The target is a bacterial histidine kinase/HSP90-like ATPase domain-containing protein.

Target sequence: MSAKSIHLNASMKYWDEFIAFIDEVCATTDLSSTKSYRLKLAAEELLSNIVRSSESNCEVTGLLSSLELSSRVVIEKDSHSLEVLFSDNAPQFDPQFDQRDTPSHIEHHVSARPIGGLGLYLVQDSVDAISYEFVDGRNRYMLMMELEPIPQ

Starting binder sequence: SDEKEKRRQIKHQARRFVFFVRSLAELAEAGNTKKFEKTYAYFLELLDEVKNDPLLGPNGLDLVIAEAKKQ

Here is the predicted structure of the unmutated complex.
Amino acid sequence: MSAKSIHLNASMKYWDEFIAFIDEVCATTDLSSTKSYRLKLAAEELLSNIVRSSESNCEVTGLLSSLELSSRVVIEKDSHSLEVLFSDNAPQFDPQFDQRDTPSHIEHHVSARPIGGLGLYLVQDSVDAISYEFVDGRNRYMLMMELEPIPQ
Amino acid sequence: SDEKEKRRQIKHQARRFVFFVRSLAELAEAGNTKKFEKTYAYFLELLDEVKNDPLLGPNGLDLVIAEAKKQ
């Protein structure tokens, strides 16, 4: 599978194009139906956050952010994975994925409210790994799904 | 239009709903009590969000469940 990318303004005007990109990644990658469903859900949650923030900021500044989606299959010694990268030029926003191994209130009863929002939880819990960095003036969110091992 | 946006929202919330149902079932089978409790708390947040969504109206939860059954 060759690498693909799409780069458009982060706007609801292009929602179908961004979703079609994710659908194509799922259709052309050797993902189980369960993993394909989870990747699509995580991508929709993240896309919604980026697009809504871009349009909200546009009401004040007159400028939309741009968003690039890209994917690649990574094959290394012991690793076979799909990476989907979201790269936008909005102001820096760290979703703090690294801080969520143990919620600060995990000792509380089931009724205790979770730390973080529902959308953040869904992104983080749906994929096999997620990371964030701010590089070259862009927020970069990486979603990773493990693929079947390649037989030797 | 509001009707197109309502349909998109129903499909989205249904996808979330299905995710939680599948996740809770898997966690229960695995005996992962701590993560089950955390996931259940977020599932309750989803239900509250759907119930209070003015775009979906007073029958919003029924619409989401019906859509989730299709998925």
């Amino acid at each position: 599978m060759s690498a693909k990318s799409i780069h458009l303004n982060a706007s609801m005007k292009y929602w179908d194009e961004f979703i079609a990109f994710i659908d194509e990644v799922c259709a052309t990658t050797d993902l189980s139906s369960t993993k394909s469903y989870r990747l699509k859900l995580a991508a929709e949650e993240l896309l919604s956050n980026i697009v809504r923030s871009s349009e909200s900021n546009c009401e004040v500044t007159g400028l939309l952010s741009s968003l690039e989606l890209s994917s690649r299959v990574v094959i290394e010694k012991d690793s076979h994975s799909l990476e989907v990268l979201f790269s936008d030029n909005a102001p820096q926003f760290d979703p703090q994925f690294d801080q969520r191994d143990t919620p600060s209130h995990i000792e509380h009863h089931v009724s205790a409210r979770p730390i973080g929002g529902l959308g953040l939880y869904l992104v983080q819990d749906s994929v096999d790994a997620i990371s964030y960095e701010f590089v070259d003036g862009r927020n970069r969110y990486m979603l990773m799904m493990e693929l079947e091992p390649i037989p030797q | 239009s509001d009707e197109k946006e309502k349909r998109r929202q129903i499909k989205h919330q249904a996808r979330r709903f299905v995710f939680f149902v599948r996740s809770l079932a898997e966690l229960a089978e695995a005996g992962n009590t701590k993560k089950f409790e955390k996931t259940y708390a977020y599932f309750l947040e989803l239900l509250d969000e759907v119930k209070n969504d003015p775009l979906l109206g007073p029958n919003g939860l029924d619409l989401v469940i019906a859509e989730a059954k299709k998925q």

Every structure described here, and every gain, loss or unchanged outcome, is computed rather than measured.

## Mutant 1

The binder bearing Arg16 to Ser, Val18 to Pro, Glu45 to Gly and Glu49 to Lys is predicted to stick to the target far worse than the starting design, which remains the current lead. No reliable pose emerges. Serine cannot reproduce the salt bridge from binder Arg16 to target Glu45, and proline probably distorts the first helix, but the causes cannot be separated.

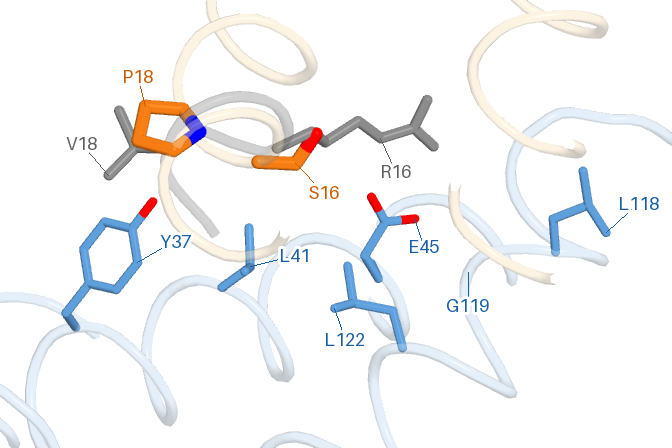
Arg16 to Ser and Val18 to Pro near target Tyr37, Glu45 and Leu122, with old side chains gray, new ones orange and target residues blue. Throughout, dashed lines are the polar contacts of just the one model drawn; some don't hold up in repeat predictions, and the text doesn't count them.

## Mutant 2

The variant with Ala14 to Gly and Tyr42 to Phe is predicted to preserve affinity, and is not carried forward. Binder Phe42 still lies against target Leu118 and Tyr121, suggesting that the tyrosine hydroxyl is dispensable here.

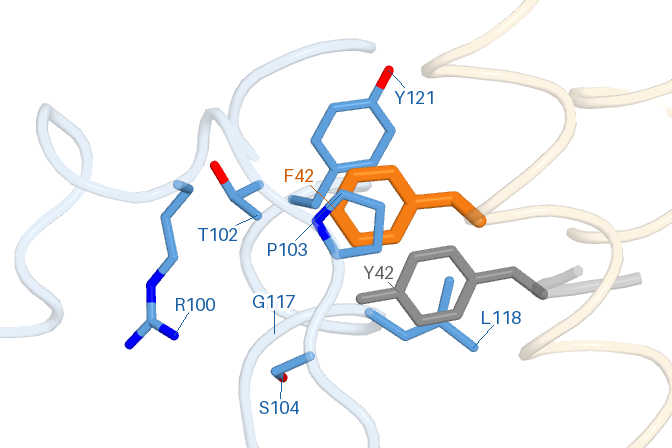
Tyr42 to Phe beside target Pro103, Leu118 and Tyr121.

## Mutant 3

It would seem that Arg15 to Met, Glu26 to Leu, Glu37 to Ala and Tyr42 to Asp leave predicted affinity about where it was, so the current lead stands. Salt bridges to target Glu44, Arg38 and Asp125 disappear. Binder Met15 nevertheless keeps the packing against target Tyr37 and Leu41, and binder Asp42 pairs with target Arg113, which may compensate.

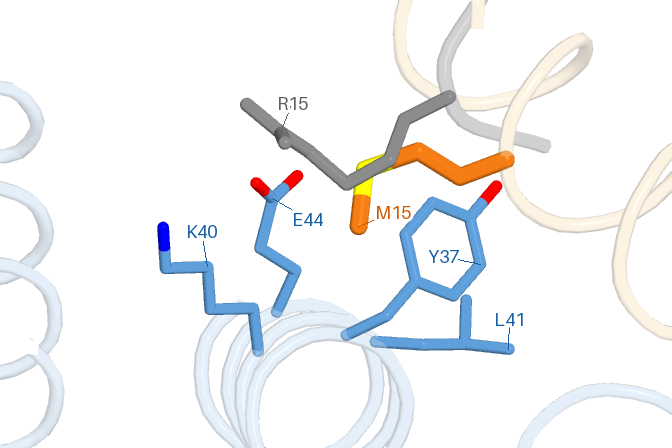
Arg15 to Met with target Tyr37, Lys40, Leu41 and Glu44.

## Mutant 4

In comparison to the current lead, the binder carrying Arg8 to Glu and Ala41 to Val shows a loss of predicted affinity and is set aside. Binder Arg8 rests against target Trp15, whereas neither new residue holds a contact. Arginine suits an aromatic face better than glutamate does, a plausible source of the loss.

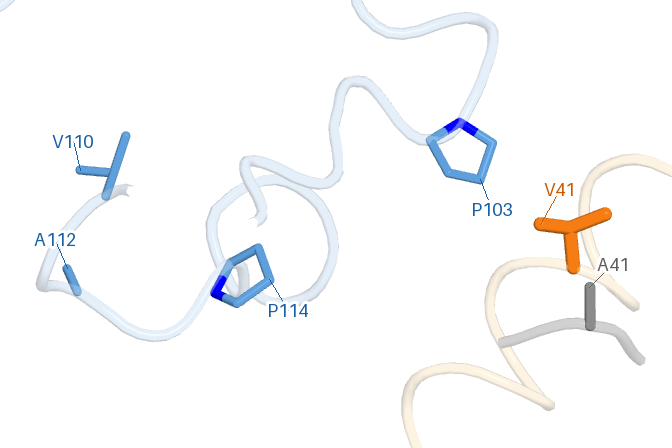
Ala41 to Val near target Pro103, Val110 and Pro114.

## Mutant 5

With Arg16 to His and Glu45 to Thr, modelled binding is severely impaired, and both changes are dropped. The original binder residues form salt bridges with target Glu45 and Arg113, respectively. Histidine is shorter than arginine and mostly uncharged, so it probably substitutes poorly, although there is no trustworthy pose to inspect.

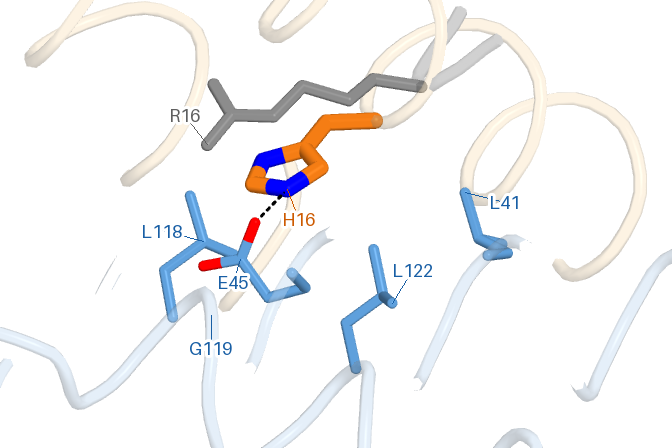
Arg16 to His near target Glu45, Leu118 and Leu122.

## Mutant 6

Introduced into the binder, Arg16 to Leu and Val18 to Pro give a predicted affinity that is badly compromised, and neither is kept. Again the complex cannot be modelled with confidence. All the mutants with this result so far replace binder Arg16, which points to its importance, though a helix-breaking proline could suffice here.

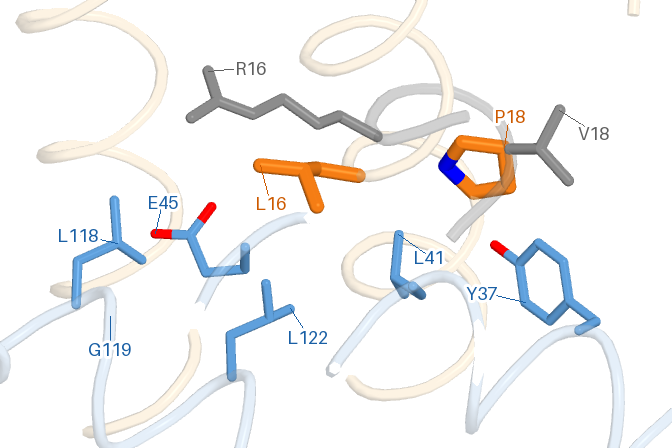
Arg16 to Leu and Val18 to Pro near target Tyr37, Glu45 and Leu122.

## Mutant 7

The binder bearing Glu26 to Val and Tyr40 to Ile is expected to stick about as well as the current lead, which stays in place. Neither new residue engages the target. The lost salt bridge from binder Glu26 to target Arg38 therefore appears expendable in this background.

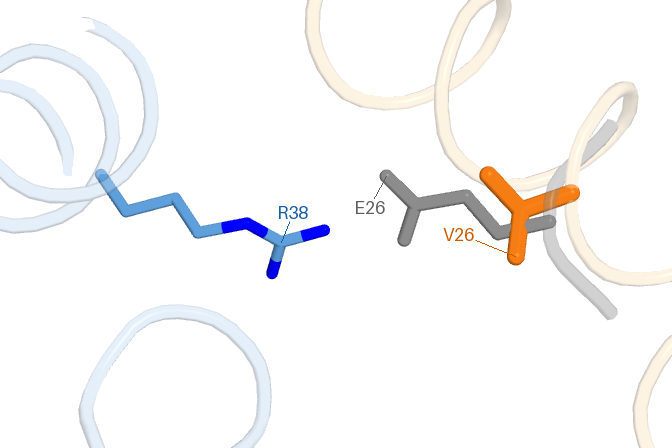
Glu26 to Val beside target Arg38.

## Mutant 8

The variant with Phe19 to Val and Glu45 to Ile is predicted to enhance affinity and becomes the current lead. Binder Val19 covers a smaller patch than phenylalanine, touching target Tyr37 and Leu41. Binder Ile45 trades a salt bridge with target Arg113 for nonpolar contact with target Pro103 and Leu118, while binder Lys38 gains a hydrogen bond to the backbone of target Arg100. Either change could be responsible.

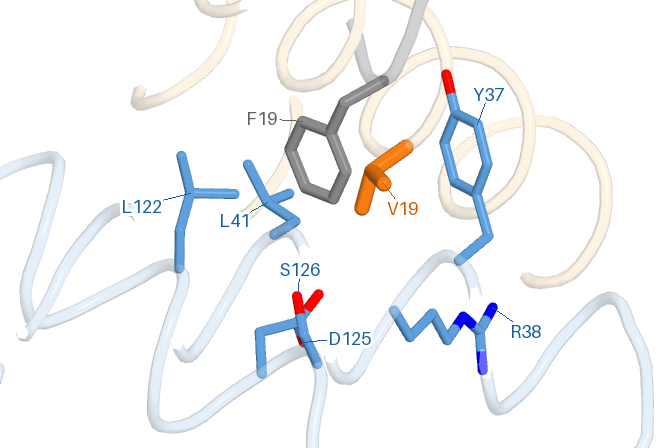
Phe19 to Val among target Tyr37, Leu41, Leu122 and Asp125.

## Mutant 9

It would seem that Leu46 to Phe and Leu61 to Met leave computed affinity higher, and both pass into the current lead. Binder Phe46 meets target Leu118, as the leucine does, and its larger ring may cover that hydrophobic side chain better. Binder Met61 has no lasting target contact, but an effect through the fold cannot be excluded.

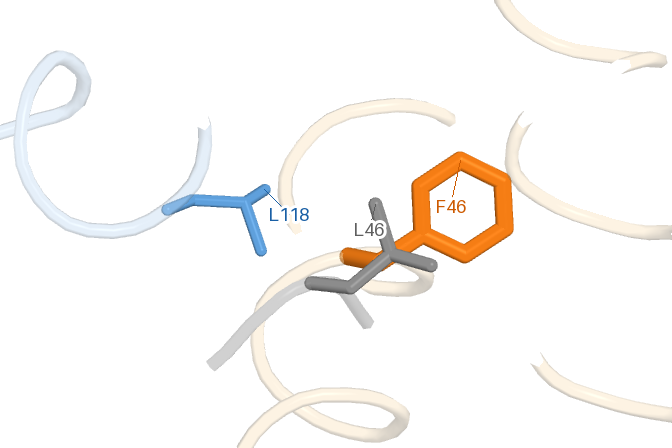
Leu46 to Phe beside target Leu118.

## Mutant 10

Compared with the current lead, the binder carrying His12 to Leu and Tyr42 to Asn shows a loss of predicted affinity and is discarded. Binder Leu12 cannot keep the histidine's hydrogen bond to target Glu45. Binder Asn42 hydrogen-bonds to target Tyr121 but no longer reaches target Leu118, from which binder Arg16 also withdraws. The new polar contacts apparently do not repay these losses.

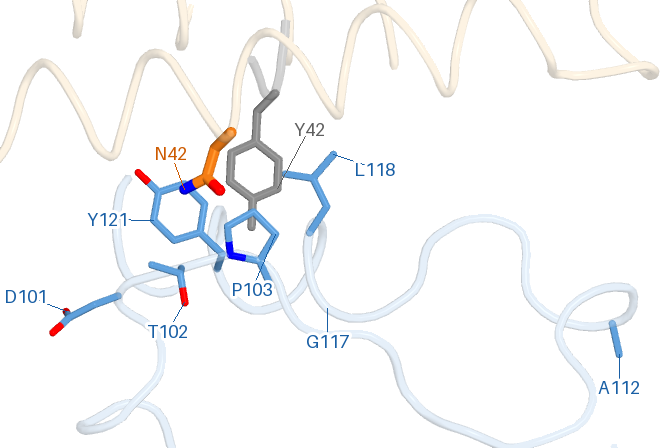
Tyr42 to Asn near target Pro103, Leu118 and Tyr121.

## Mutant 11

With Val19 to Phe and Lys35 to Ala, predicted binding is impaired, so the current lead is retained. The restored ring reaches target Leu122 and Asp125, but binder Ser23 loses its hydrogen bond to target Arg38. Binder position 35 has no stable contact before or after, so phenylalanine may be a poorer fit than valine at this partly polar site.

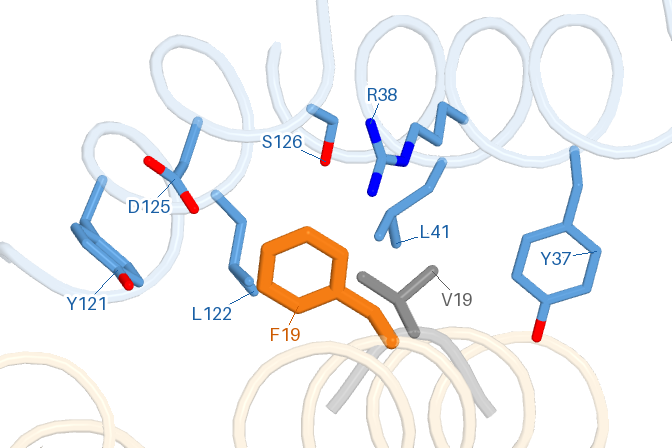
Val19 to Phe among target Arg38, Leu41, Leu122 and Asp125.

## Mutant 12

Introduced together, Glu26 to Ile and Gln71 to Asn give a computed affinity that is greatly reduced, and neither is adopted. The binder loses its salt bridge and hydrogen bond to target Arg38, and its shorter Asn71 gives up a hydrogen bond and packing with target Tyr37. Earlier mutants tolerate replacing binder Glu26, which casts suspicion on Asn71, although the background now differs.

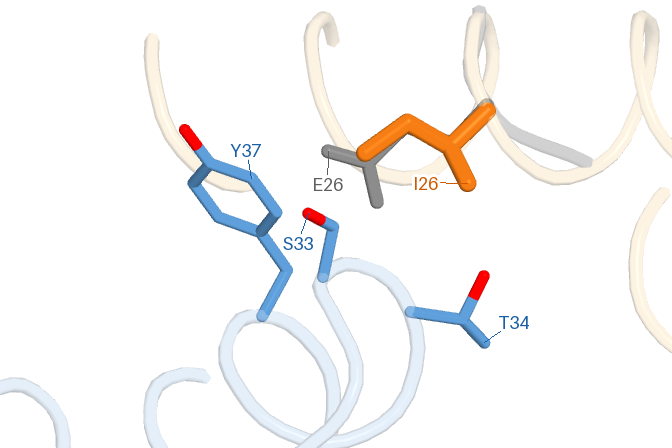
Glu26 to Ile near target Ser33, Thr34 and Tyr37, with the old binder superimposed on the new pose.

## Mutant 13

The binder bearing Ala14 to Val, Ser23 to Tyr, Glu26 to Phe and Ile45 to Met is predicted to stick far worse than the current lead and is rejected. Aromatic rings replace the polar partners of target Arg38, and the binder shifts. Its His12 loses the hydrogen bond to target Glu45, and its Arg15 stops packing against target Tyr37 and Leu41. The added bulk may displace the first helix.

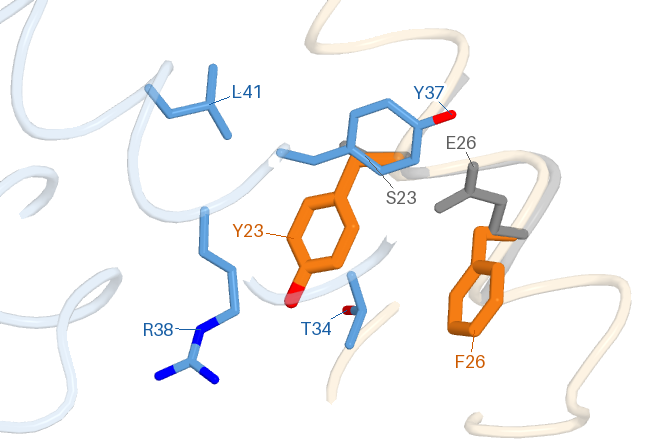
Ser23 to Tyr and Glu26 to Phe near target Thr34, Tyr37 and Arg38, with the old binder superimposed on the new pose.

## Mutant 14

The variant with Gln13 to Tyr, Val19 to Tyr, Ser23 to Arg and Thr39 to Ser is computed to be affinity-enhancing and becomes the current lead. Binder Tyr19 lies against target Arg38, Leu41, Leu122 and Ser126, and hydrogen-bonds to both the side chain and backbone of target Asp125, which a phenylalanine ring cannot do. Binder Arg23 adds a salt bridge to the same aspartate.

These gains plausibly outweigh the closeness of binder Arg23 to the like-charged target Arg38, and the lost hydrogen bond from binder Thr39 to target Tyr121. Binder Tyr13 makes no persistent target contact.

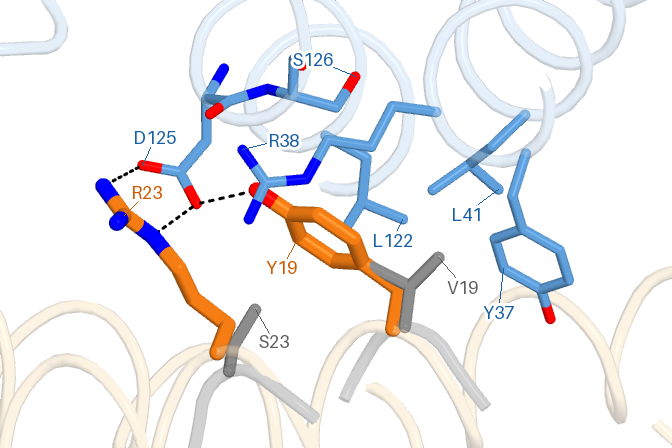
Val19 to Tyr and Ser23 to Arg with target Arg38, Leu41, Leu122 and Asp125.

## Mutant 15

It would seem that Arg8 to Gln and Phe20 to His leave predicted affinity far lower, and the current lead stands. Binder Gln8 abandons target Met12 and Trp15. Binder Phe20 sits against target Leu118, Tyr121 and Leu122, whereas histidine only grazes the last of these. A smaller, polar ring probably suits this hydrophobic patch poorly, though both changes may contribute.

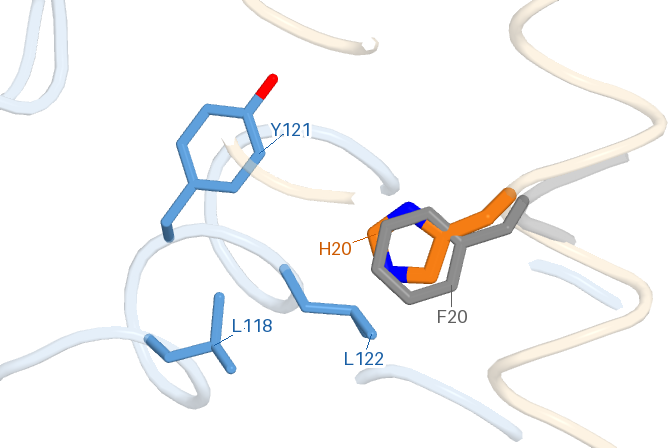
Phe20 to His beside target Leu118, Tyr121 and Leu122.

## Mutant 16

Relative to the current lead, the binder carrying Glu5 to Asp and Tyr19 to Ala shows a large loss of modelled affinity and is not kept. Binder Ala19 merely brushes target Leu41, forfeiting the tyrosine's broad packing and its hydrogen bonds to target Asp125. Because binder Glu5 is only marginally in contact, the missing tyrosine is the likelier cause.

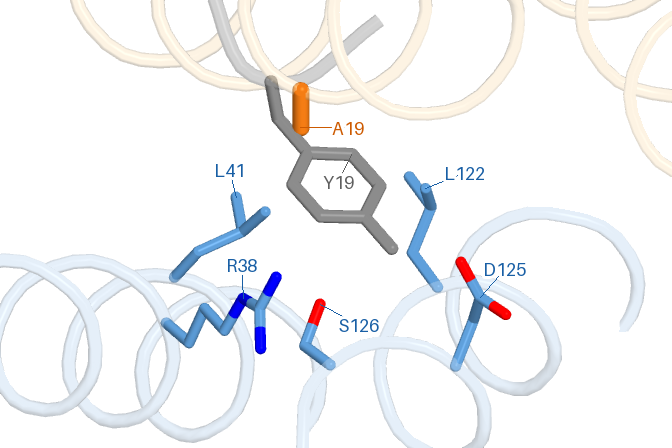
Tyr19 to Ala among target Leu41, Leu122 and Asp125.

## Mutant 17

With Tyr19 to Phe and Arg23 to Ser, predicted binding is strongly impaired, and the pair is dropped. Binder Phe19 preserves most of the ring packing, but the hydrogen bonds and salt bridge to target Asp125 are gone. This suggests that filling the site is insufficient without polar partners for the aspartate, though it does not show which partner matters more.

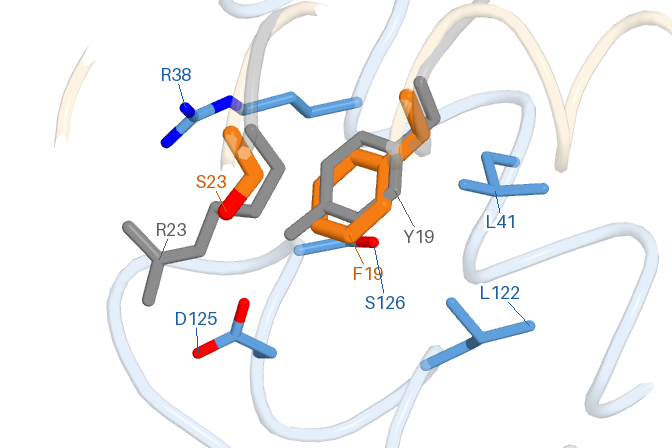
Tyr19 to Phe and Arg23 to Ser with target Arg38, Leu122 and Asp125.

## Mutant 18

Introduced into the binder, Lys4 to Arg, Arg16 to Lys, Arg23 to Asn and Lys38 to Tyr give an expected affinity that is heavily compromised, and none is carried forward. Binder Lys16 keeps the salt bridge to target Glu45 but loses target Leu118, so charge alone may not replace arginine. Binder Asn23 forfeits the bridge to target Asp125, and binder Tyr38 the hydrogen bond to the backbone of target Arg100. A new bridge from binder Arg4 to target Asp16 evidently cannot compensate.

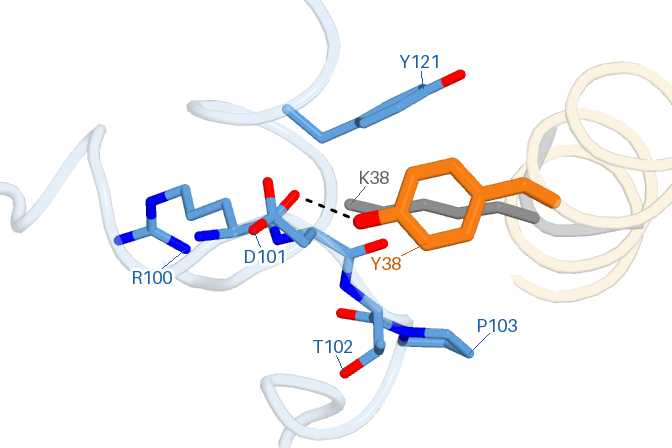
Lys38 to Tyr near target Arg100, Thr102 and Tyr121.

## Mutant 19

The binder bearing Arg23 to Gln and Tyr42 to Trp is predicted to stick worse than the current lead and does not replace it. Binder Gln23 offers target Asp125 a neutral hydrogen bond in place of a salt bridge. Binder Trp42 maintains contact with target Leu118 and Tyr121, but binder Lys38 loses its bond to target Arg100. Either the missing charge or the bulkier ring could account for the decline.

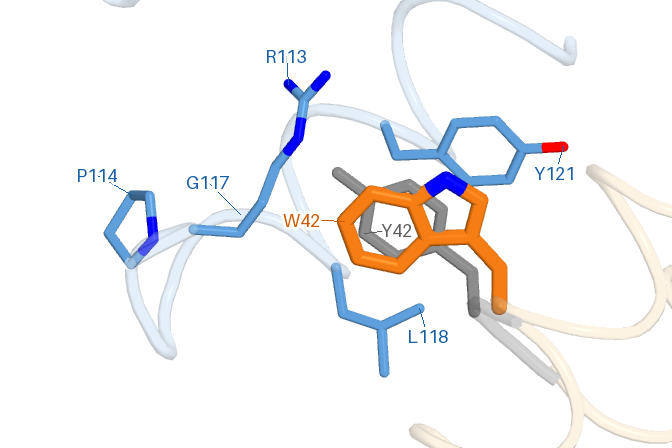
Tyr42 to Trp beside target Gly117, Leu118 and Tyr121.

## What the target favors

The best design is mutant 14, which incorporates mutants 8 and 9 and is predicted to bind far better than the start, with a confidently modelled interface. Its net changes are Gln13 to Tyr, Phe19 to Tyr, Ser23 to Arg, Thr39 to Ser, Glu45 to Ile, Leu46 to Phe and Leu61 to Met.

Final binder sequence: SDEKEKRRQIKHYARRFVYFVRRLAELAEAGNTKKFEKSYAYFLIFLDEVKNDPLLGPNGMDLVIAEAKKQ

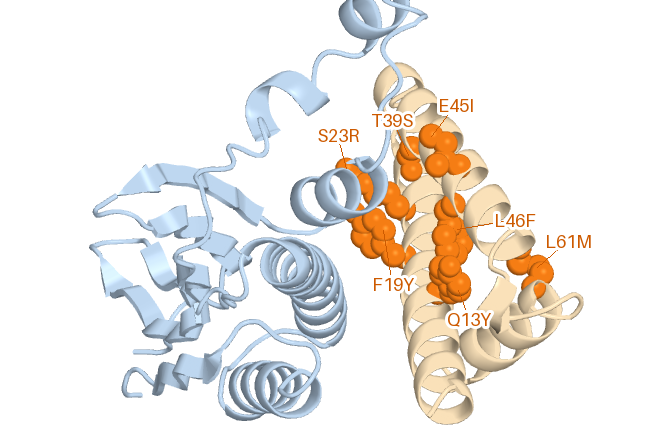
The whole final complex, with the target pale blue, the binder pale orange and side chains that differ from the start as orange spheres.

Since every mutant combines changes, the preferences of individual positions are inferences. The predictions favor a first helix that pairs with the target's acidic residues while covering the nonpolar surface beside them. Binder Tyr19 and Arg23 supply a hydroxyl-bearing ring and a positive charge for target Asp125. Binder His12 and Arg16 supply a hydrogen bond and a long cationic side chain for target Glu45. Binder Arg15 lies across target Tyr37 and Leu41, where methionine also appears acceptable.

Around target Leu118, Tyr121 and Leu122, the predictions favor aromatic residues at binder positions 20, 42 and 46, although position 42 tolerates some variation. At the edges, they favor keeping binder Arg8 against target Trp15, binder Lys38 at the backbone of target Arg100, and binder Gln71 at target Tyr37. They disfavor proline in the first helix, replacement of binder Arg16, a polar ring at position 20, bulky aromatics at positions 23 and 26 together, and changes that deprive target Asp125 of its polar partners.